# Designing a minibinder for a plant alcohol dehydrogenase-like domain

The surface this binder covers is an exposed β-strand and a neighboring patch of nonpolar side chains, bordered by loops and charged residues. It belongs to an alcohol dehydrogenase-like N-terminal domain-containing protein from Poales. All structures and outcomes here are computed, and none has been measured.

Target sequence: MASKTMRAVQYDKYGGGAAGLKHVEVPIPSPKKDKVLLKLEAASINPVDWKIQKGMLRPFLPPKFPFIPVADVAGEVIELGSAVSNFKVGDKVVAMLNFQNGGGLAEFAVAPLTLMVARPPKSVLPRGPASRPLQSLPSKP

Starting binder, 66 residues: QFLSPPEFAERRRRLAEALRRLVPDDPDEPPLYELIGPDTVAIRLTRDPERGYEAAGEVWRVLEEQ

Predicted structure:
Amino acid sequence: MASKTMRAVQYDKYGGGAAGLKHVEVPIPSPKKDKVLLKLEAASINPVDWKIQKGMLRPFLPPKFPFIPVADVAGEVIELGSAVSNFKVGDKVVAMLNFQNGGGLAEFAVAPLTLMVARPPKSVLPRGPASRPLQSLPSKP
Amino acid sequence: QFLSPPEFAERRRRLAEALRRLVPDDPDEPPLYELIGPDTVAIRLTRDPERGYEAAGEVWRVLEEQ
């Protein structure tokens, strides 16, 4: 019982800044048939993440509170939805989560296949959706 | 509209300085964060999620203040 919970970070209103980010314990989500569950290894905080909390995209994002922010993640596939055939448990991936759901500042997150890409075993960090990639970004040392 | 190369480098430098206390003293220990860009910071969540989440809070504060 309760073994189906995880640590996460969420906020419950606009405008609280870093102080509004609360550490919580919440249920581990289950993937629907066309999605996977990732055990997260890294998450990238991008400008859009704090802009959403600041209310710059209200009322559309976040669609509801409380909200676990961050969409740009890297992790390991630990559970497949029943219709998933192009990934397997144990695959290391980077993914862009749905901004409507967020979920990146957590131990686990559900990810759609369409923005999920396999990564080299030694590369842990997600690339980030920055407006312009840096030439020297450490995608592979 | 993009930042010029010197402006880009300066933002990265300020960000790295603001986050310096998150760099581990032990050079063999992987860092809790990595600068992906002037406005983007990746946080490691493996091993001890609580430390990762505390680092995320500091990163959040620093990025928003810039």

In the starting model, the binder's second strand pairs with the target strand, while its second helix lays Tyr53 and Trp60 on the adjacent patch. Each candidate adds mutations to the parent, the best design so far, and is compared with it.

## The strands and the helix beside them

What happens when the binder's strands take p.Glu34Tyr, p.Thr40Tyr and p.Ile43Leu? The predicted effect is strongly negative. Binder Tyr40 trades threonine's hydrogen bond to target Asn46 for packing there and bonds to the backbone of target Ser131 and Arg132. Binder Tyr34 widens its contacts, and Leu43 keeps the strand pairing. However, the binder shifts, and its Ala42 and Arg44 leave target Leu125. The larger rings may gain contacts at the expense of the overall fit.

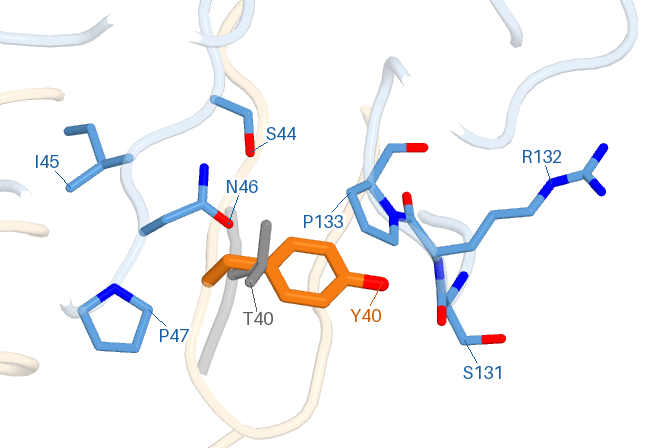
Binder p.Thr40Tyr near target Asn46, Ser131 and Arg132, with the old side chain gray, the new one orange and target residues blue. These views use one predicted model apiece and draw its polar contacts as dashes; the text follows the consensus of the predictions, so the two can differ.

How does the pair p.Leu35Met and p.Ala56Arg fare? It makes a much poorer predicted binder, with no reliable placement on the target. Binder Leu35 has no lasting contact in the parent, whereas Ala56 rests on target Leu105. A long, charged arginine plausibly fits badly in that small nonpolar space, although the methionine could also disturb the fold.

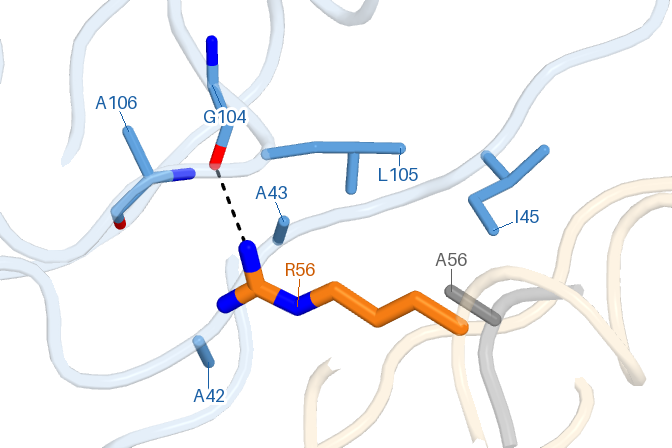
Binder p.Ala56Arg beside target Ile45 and Leu105.

What follows from p.Glu34Gln, p.Pro38Gly and p.Arg61Met? The candidate is far inferior by the score. Binder residue 34 goes from packing on target Leu125 to grazing Arg127, and binder Met61 only brushes target Ala18, where arginine packs. The binder shifts and loses contacts with target Glu41 and Glu107. Binder position 38 makes no steady contact either way, but glycine may loosen a loop that proline stiffens.

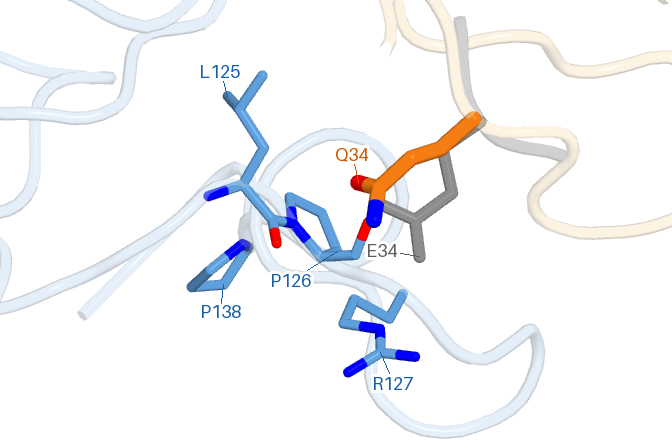
Binder p.Glu34Gln near target Leu125 and Arg127.

Where do p.Glu34Met, p.Tyr53His and p.Arg61Leu lead? The predicted effect is large and negative, and the model finds no convincing complex. In the parent, binder Tyr53 lies against target Arg7, Ala8, Val9, Leu105 and Ala106. The smaller, more polar histidine may fill this site poorly, though the binder's contacts from Glu34 to target Leu125 and from Arg61 to target Ala18 are also at stake.

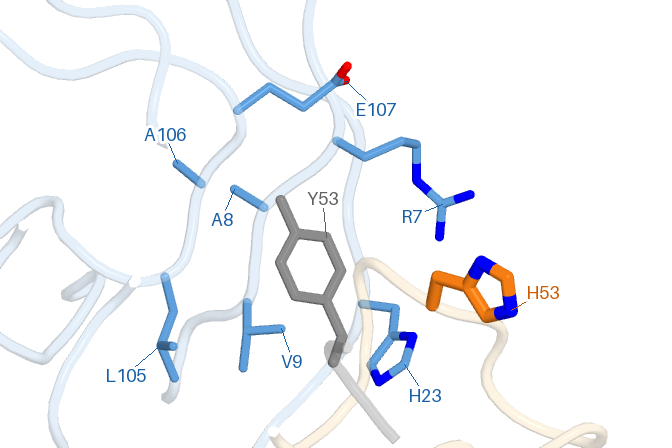
Binder p.Tyr53His, laid onto the parent's pose, among target Arg7, Val9 and Leu105.

## The aromatic sites and the central strand

What do p.Tyr53Phe and p.Glu54Arg do together? They give a better predicted binder. Binder Phe53 gives up tyrosine's hydrogen bonds to the backbone of target Arg7 and Glu107, but keeps the ring's packing and extends it to Glu107. Binder Leu45 also gains target Leu40. The site seems content with a nonpolar ring, which avoids the cost of stripping water from a hydroxyl. Binder Arg54 only skims target His23, as glutamate does, yet its charge may contribute. Both mutations pass into the new parent.

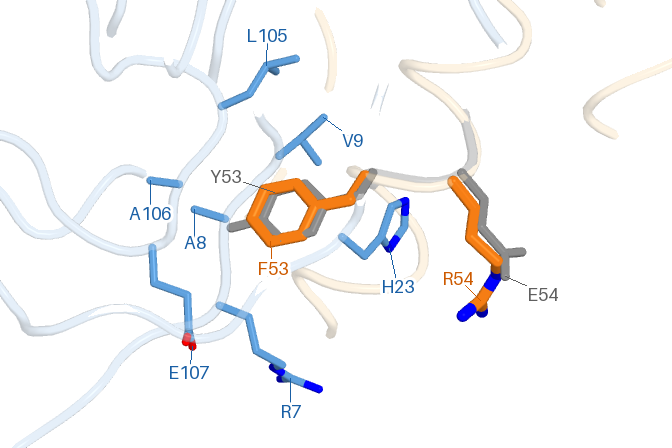
Binder p.Tyr53Phe and p.Glu54Arg near target Arg7, Val9, His23 and Leu105.

How do p.Ala42Tyr and p.Arg44Gln affect the pairing strand? The predicted effect is neutral. Binder positions 42 and 44 leave target Pro126 and Leu125, respectively, and only graze the target strand. Binder Leu45 moves its packing to target Leu105, while binder Thr46 gains backbone bonds to target Leu40 and Glu41. These exchanges may cancel out, and the parent stays.

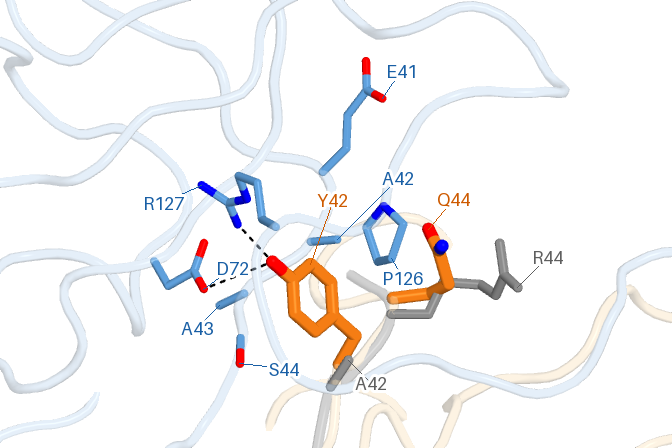
Binder p.Ala42Tyr and p.Arg44Gln along target Glu41, Ala42, Ala43 and Ser44.

What comes of p.Glu50Asp, p.Gly57Ile and p.Leu63Tyr? This candidate is much inferior by the score and docks differently. Binder residue 50 loses its salt bridge to target Arg7 and hydrogen bond to His23, and binder residue 63 leaves target Ile45 to skim Pro126 and Gly128. Binder Gly57 sits close to target Ala18 and Leu21 in the parent, so a branched isoleucine may push the helix away; it finds no steady contact itself.

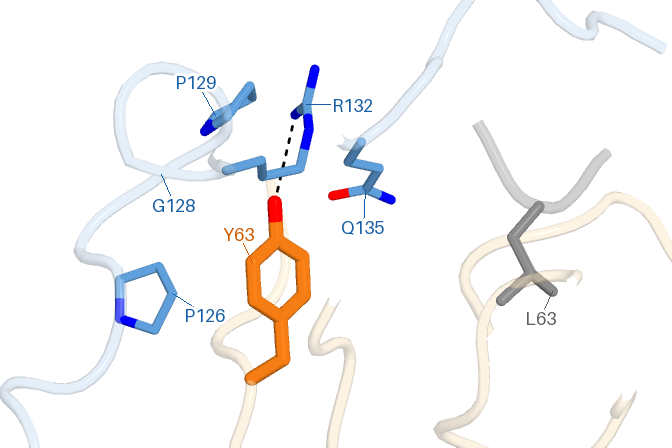
Binder p.Leu63Tyr near target Pro126 and Gly128, with the old binder laid onto the new pose.

What about p.Glu34Asp, p.Phe53Tyr and p.Arg54Asn? The result is a far poorer predicted binder. Binder Tyr53 bonds to the backbone of target Arg7, Ala106 and Glu107, Asp34 picks up target Leu125, and Asn54 still just grazes target His23. Binder Leu45 loses target Leu40. These contacts hardly explain so large a drop, but they show that added hydrogen bonds do not guarantee a better design.

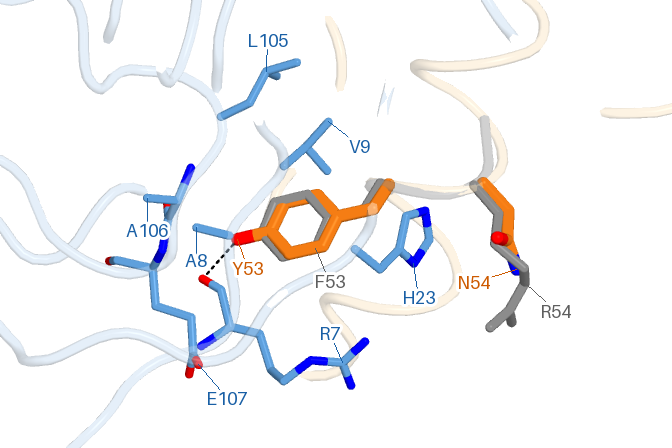
Binder p.Phe53Tyr and p.Arg54Asn near target Arg7, His23, Ala106 and Glu107.

How does the binder respond to p.Glu34Leu and p.Trp60Tyr? It is about level with the parent by the score. Binder Tyr60 keeps tryptophan's packing on target Ala18, Leu21, Ile45, Asp49 and Trp50, but loses Tyr11, Pro69 and the hydrogen bond to Gln53. Binder Leu34 gains target Leu125. A smaller aromatic ring appears workable here, perhaps with compensation from the leucine. Neither mutation is kept.

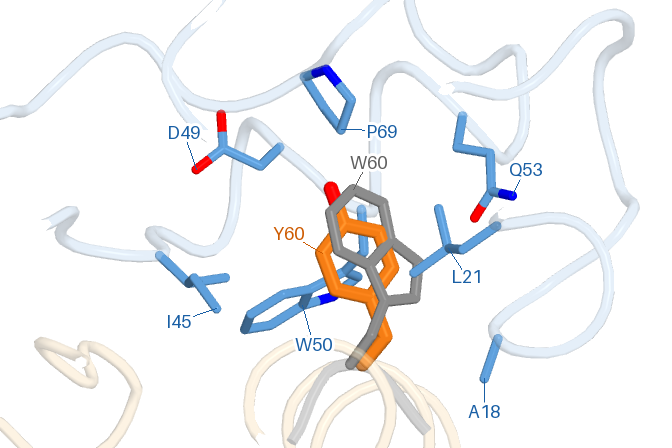
Binder p.Trp60Tyr among target Leu21, Ile45, Trp50 and Gln53.

## The loops and the ends of the helix

What is the result of p.Glu34Asp, p.Asp39Phe and p.Glu50Gln? The predicted effect is sharply negative, leaving no trustworthy binding arrangement. In the parent, binder Glu34 has no steady partner and Asp39 rests on target Pro47. Glutamine at binder position 50 lacks the charge for a salt bridge to target Arg7, a plausible cause that this combination cannot isolate.

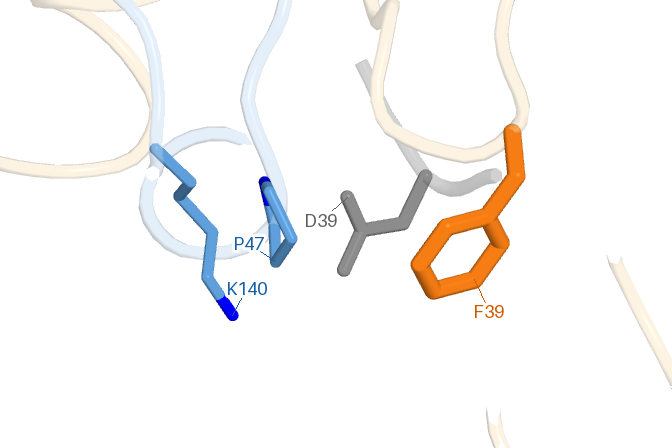
Binder p.Asp39Phe, laid onto the parent's pose, near target Pro47.

How do p.Val23Ala, p.Ile36Val and p.Leu63Tyr compare with the parent? They make an equivalent predicted binder and are not retained. Binder Tyr63 replaces leucine's packing on target Ile45 with a bond to its backbone, and lies against target Asn46, Pro47 and Trp50. Meanwhile, binder Val36 loses isoleucine's contact with target Pro126, and binder position 23 stays off the interface. Gains and losses may balance.

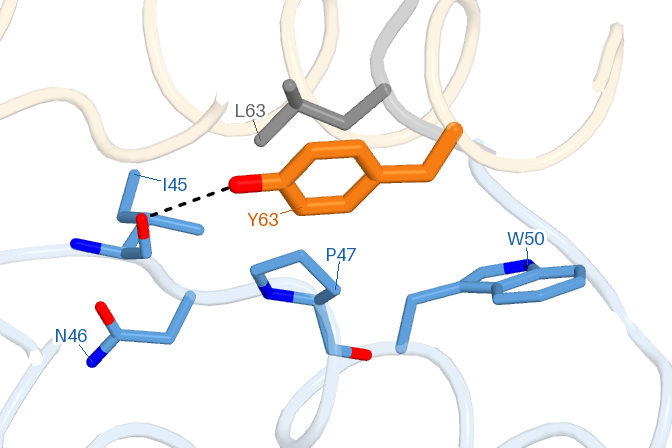
Binder p.Leu63Tyr beside target Ile45, Asn46, Pro47 and Trp50.

What changes with p.Leu45Pro and p.Val59Ile? The candidate is inferior by the score. Binder Leu45 packs on target Leu40, Glu41 and Ala42 and makes a backbone bond with Glu41. Proline, which has no amide hydrogen to donate, loses that bond and most of the packing, and binder Glu50 also lets go of target His23. Binder Ile59 contacts target Ile45 as valine does, so proline is the likelier cause.

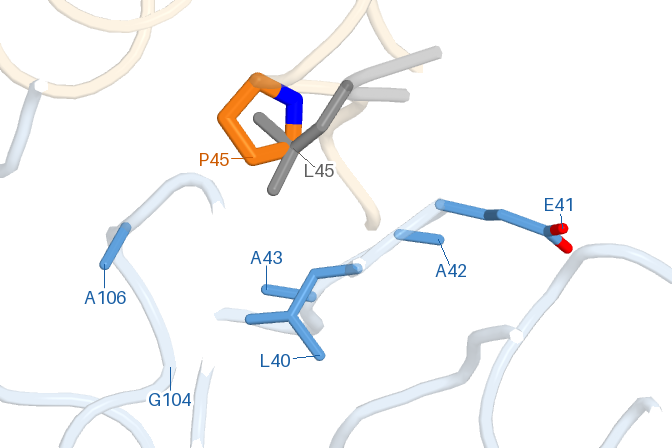
Binder p.Leu45Pro near target Leu40, Glu41 and Ala42.

And if the mutations are p.Asp39Phe and p.Leu45Tyr? The predicted effect is negative. Binder Tyr45 preserves leucine's contacts, adds target Ala43 and bonds to the backbone of target Gly104, while binder Phe39 stays on target Pro47. Only binder Thr46's packing on target Glu41 disappears, so the contacts leave this decline largely unexplained.

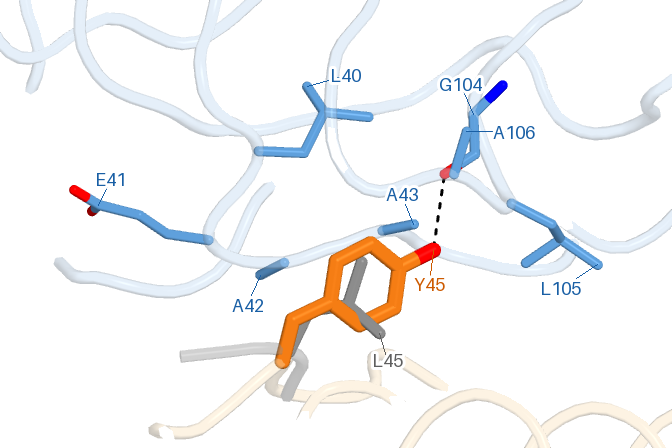
Binder p.Leu45Tyr among target Glu41, Ala43 and Gly104.

What do p.Ser4Thr, p.Pro49Ile and p.Leu63Tyr produce? This candidate is superior by the score. Binder Tyr63 again bonds to the backbone of target Ile45 and covers Asn46, Pro47 and Trp50, using a reach and a hydroxyl that leucine lacks. Binder Ile49 packs on target Glu107 as proline does, and Thr4 has no steady contact. Since Tyr63 makes the same contacts in an earlier neutral candidate, the gain is best assigned to the combination. All three mutations enter the parent.

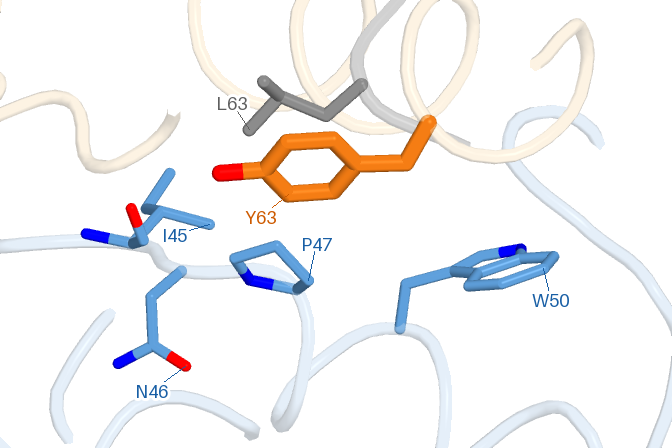
Binder p.Leu63Tyr with target Ile45, Asn46, Pro47 and Trp50.

## The rim of the interface

How do p.Tyr33His, p.Ile36Val and p.Glu50Asp play out? They yield a much poorer predicted binder. Binder Asp50 keeps the salt bridge to target Arg7 but loses His23, suggesting that glutamate's extra length helps it serve both. Binder Val36 loses the packing on target Arg127 that isoleucine has in this parent. Binder position 33 has no steady target contact, so any effect there may act through the fold.

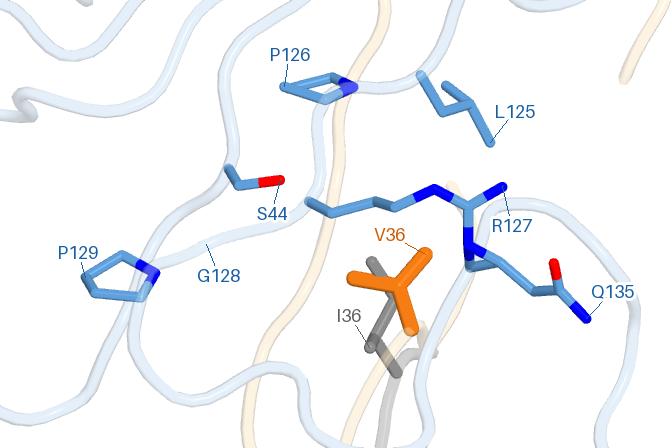
Binder p.Ile36Val near target Ser44, Pro126 and Arg127.

What happens with p.Glu17Ala, p.Glu50Asp and p.Phe53Pro? The candidate is far inferior by the score, and no dependable complex emerges. Proline at binder position 53 removes the ring from target Val9 and Leu105 and probably distorts the helix. Binder Asp50 also shortens the side chain facing target Arg7, whereas binder Glu17 has no steady contact to lose.

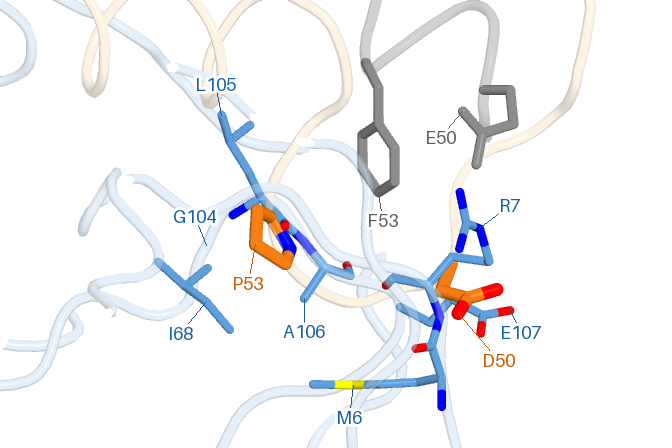
Binder p.Phe53Pro and p.Glu50Asp, laid onto the parent's pose, near target Arg7 and Leu105.

What is the effect of p.Val41Ala and p.Glu64Gly? The predicted effect is neutral, and the parent stands. Binder Ala41 keeps the backbone pairing with target Ile45, which needs no particular side-chain atoms. Binder Gly64 gives up glutamate's contacts with target Ala18 and Trp50, but its backbone bonds to target Lys54. Binder Tyr63 loses its bond to target Ile45, hinting that this bond is dispensable.

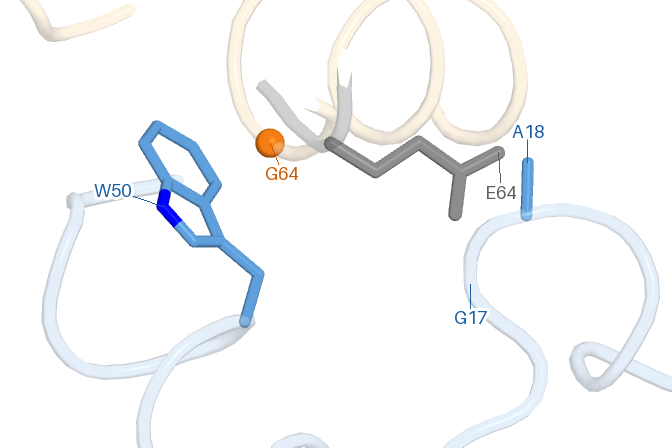
Binder p.Glu64Gly near target Gly17, Ala18 and Trp50.

How does the set p.Ile36Val, p.Glu50Lys and p.Glu64Trp turn out? It is a poorer predicted binder. Binder Trp64 spreads over target Gly15, Gly17, Trp50, Gln53 and Lys54, but binder Lys50 puts a positive charge beside target Arg7 in place of the salt bridge. Binder Val36 again leaves target Arg127. Repulsion and lost packing may outweigh the new aromatic surface.

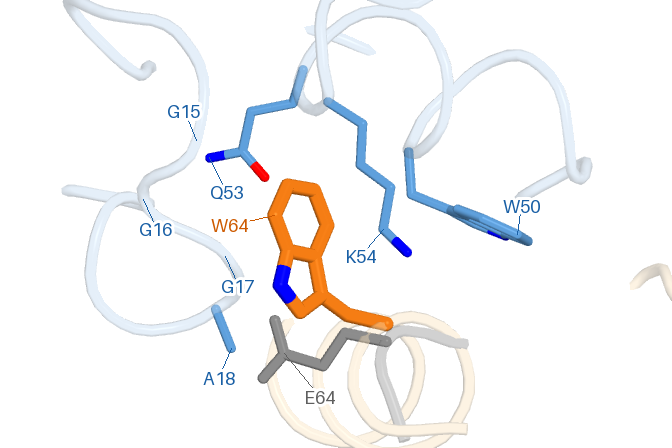
Binder p.Glu64Trp near target Gly17, Trp50, Gln53 and Lys54.

What results from p.Ile36Tyr, p.Leu45Lys and p.Arg61Met? The predicted effect is heavily negative, with no credible docking. All three alter packing residues: binder Ile36 on target Arg127, Leu45 on target Leu40, Glu41 and Ala42, and Arg61 on target Ala18. Lysine may suit leucine's largely nonpolar site poorly despite the nearby glutamate, but the causes cannot be separated.

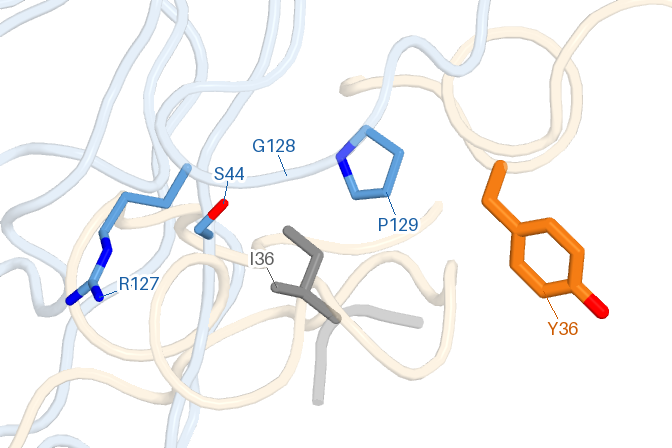
Binder p.Ile36Tyr, laid onto the parent's pose, near target Ser44 and Arg127.

## What this target wants

The best design carries p.Ser4Thr, p.Pro49Ile, p.Tyr53Phe, p.Glu54Arg and p.Leu63Tyr. It is far superior to the start by the score, and its interface is predicted with confidence.

Final binder: QFLTPPEFAERRRRLAEALRRLVPDDPDEPPLYELIGPDTVAIRLTRDIERGFRAAGEVWRVYEEQ

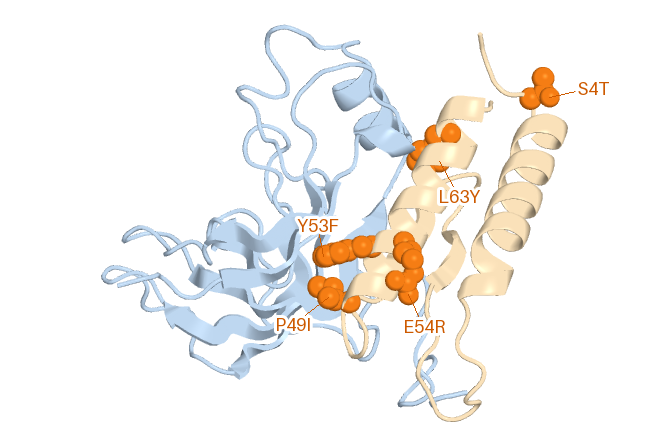
The whole final complex, with the target pale blue, the binder pale orange and side chains that differ from the start as orange spheres.

The predictions favor backbone pairing from binder positions 41, 43 and 45 to target Ile45, Ala43 and Glu41, with leucine at binder position 45. On the binder's helix, they favor phenylalanine at 53 against target Val9 and Leu105, a large aromatic at 60 against target Leu21, Ile45 and Trp50, and glutamate at 50 to reach target Arg7 and His23. Binder Tyr63 suits the surface around target Pro47 and Trp50, while Arg54 and Ile49 belong to improved combinations without individual proof. Binder positions 42, 44 and 64 appear more flexible.

Because mutations always come in groups, the cautions are inferences. The predictions disfavor bulk at binder positions 56 and 57, proline at 45 or 53, and shortening, neutralizing or reversing the charged side chain at 50. Extra contacts help little, it seems, when they come at the cost of this core arrangement.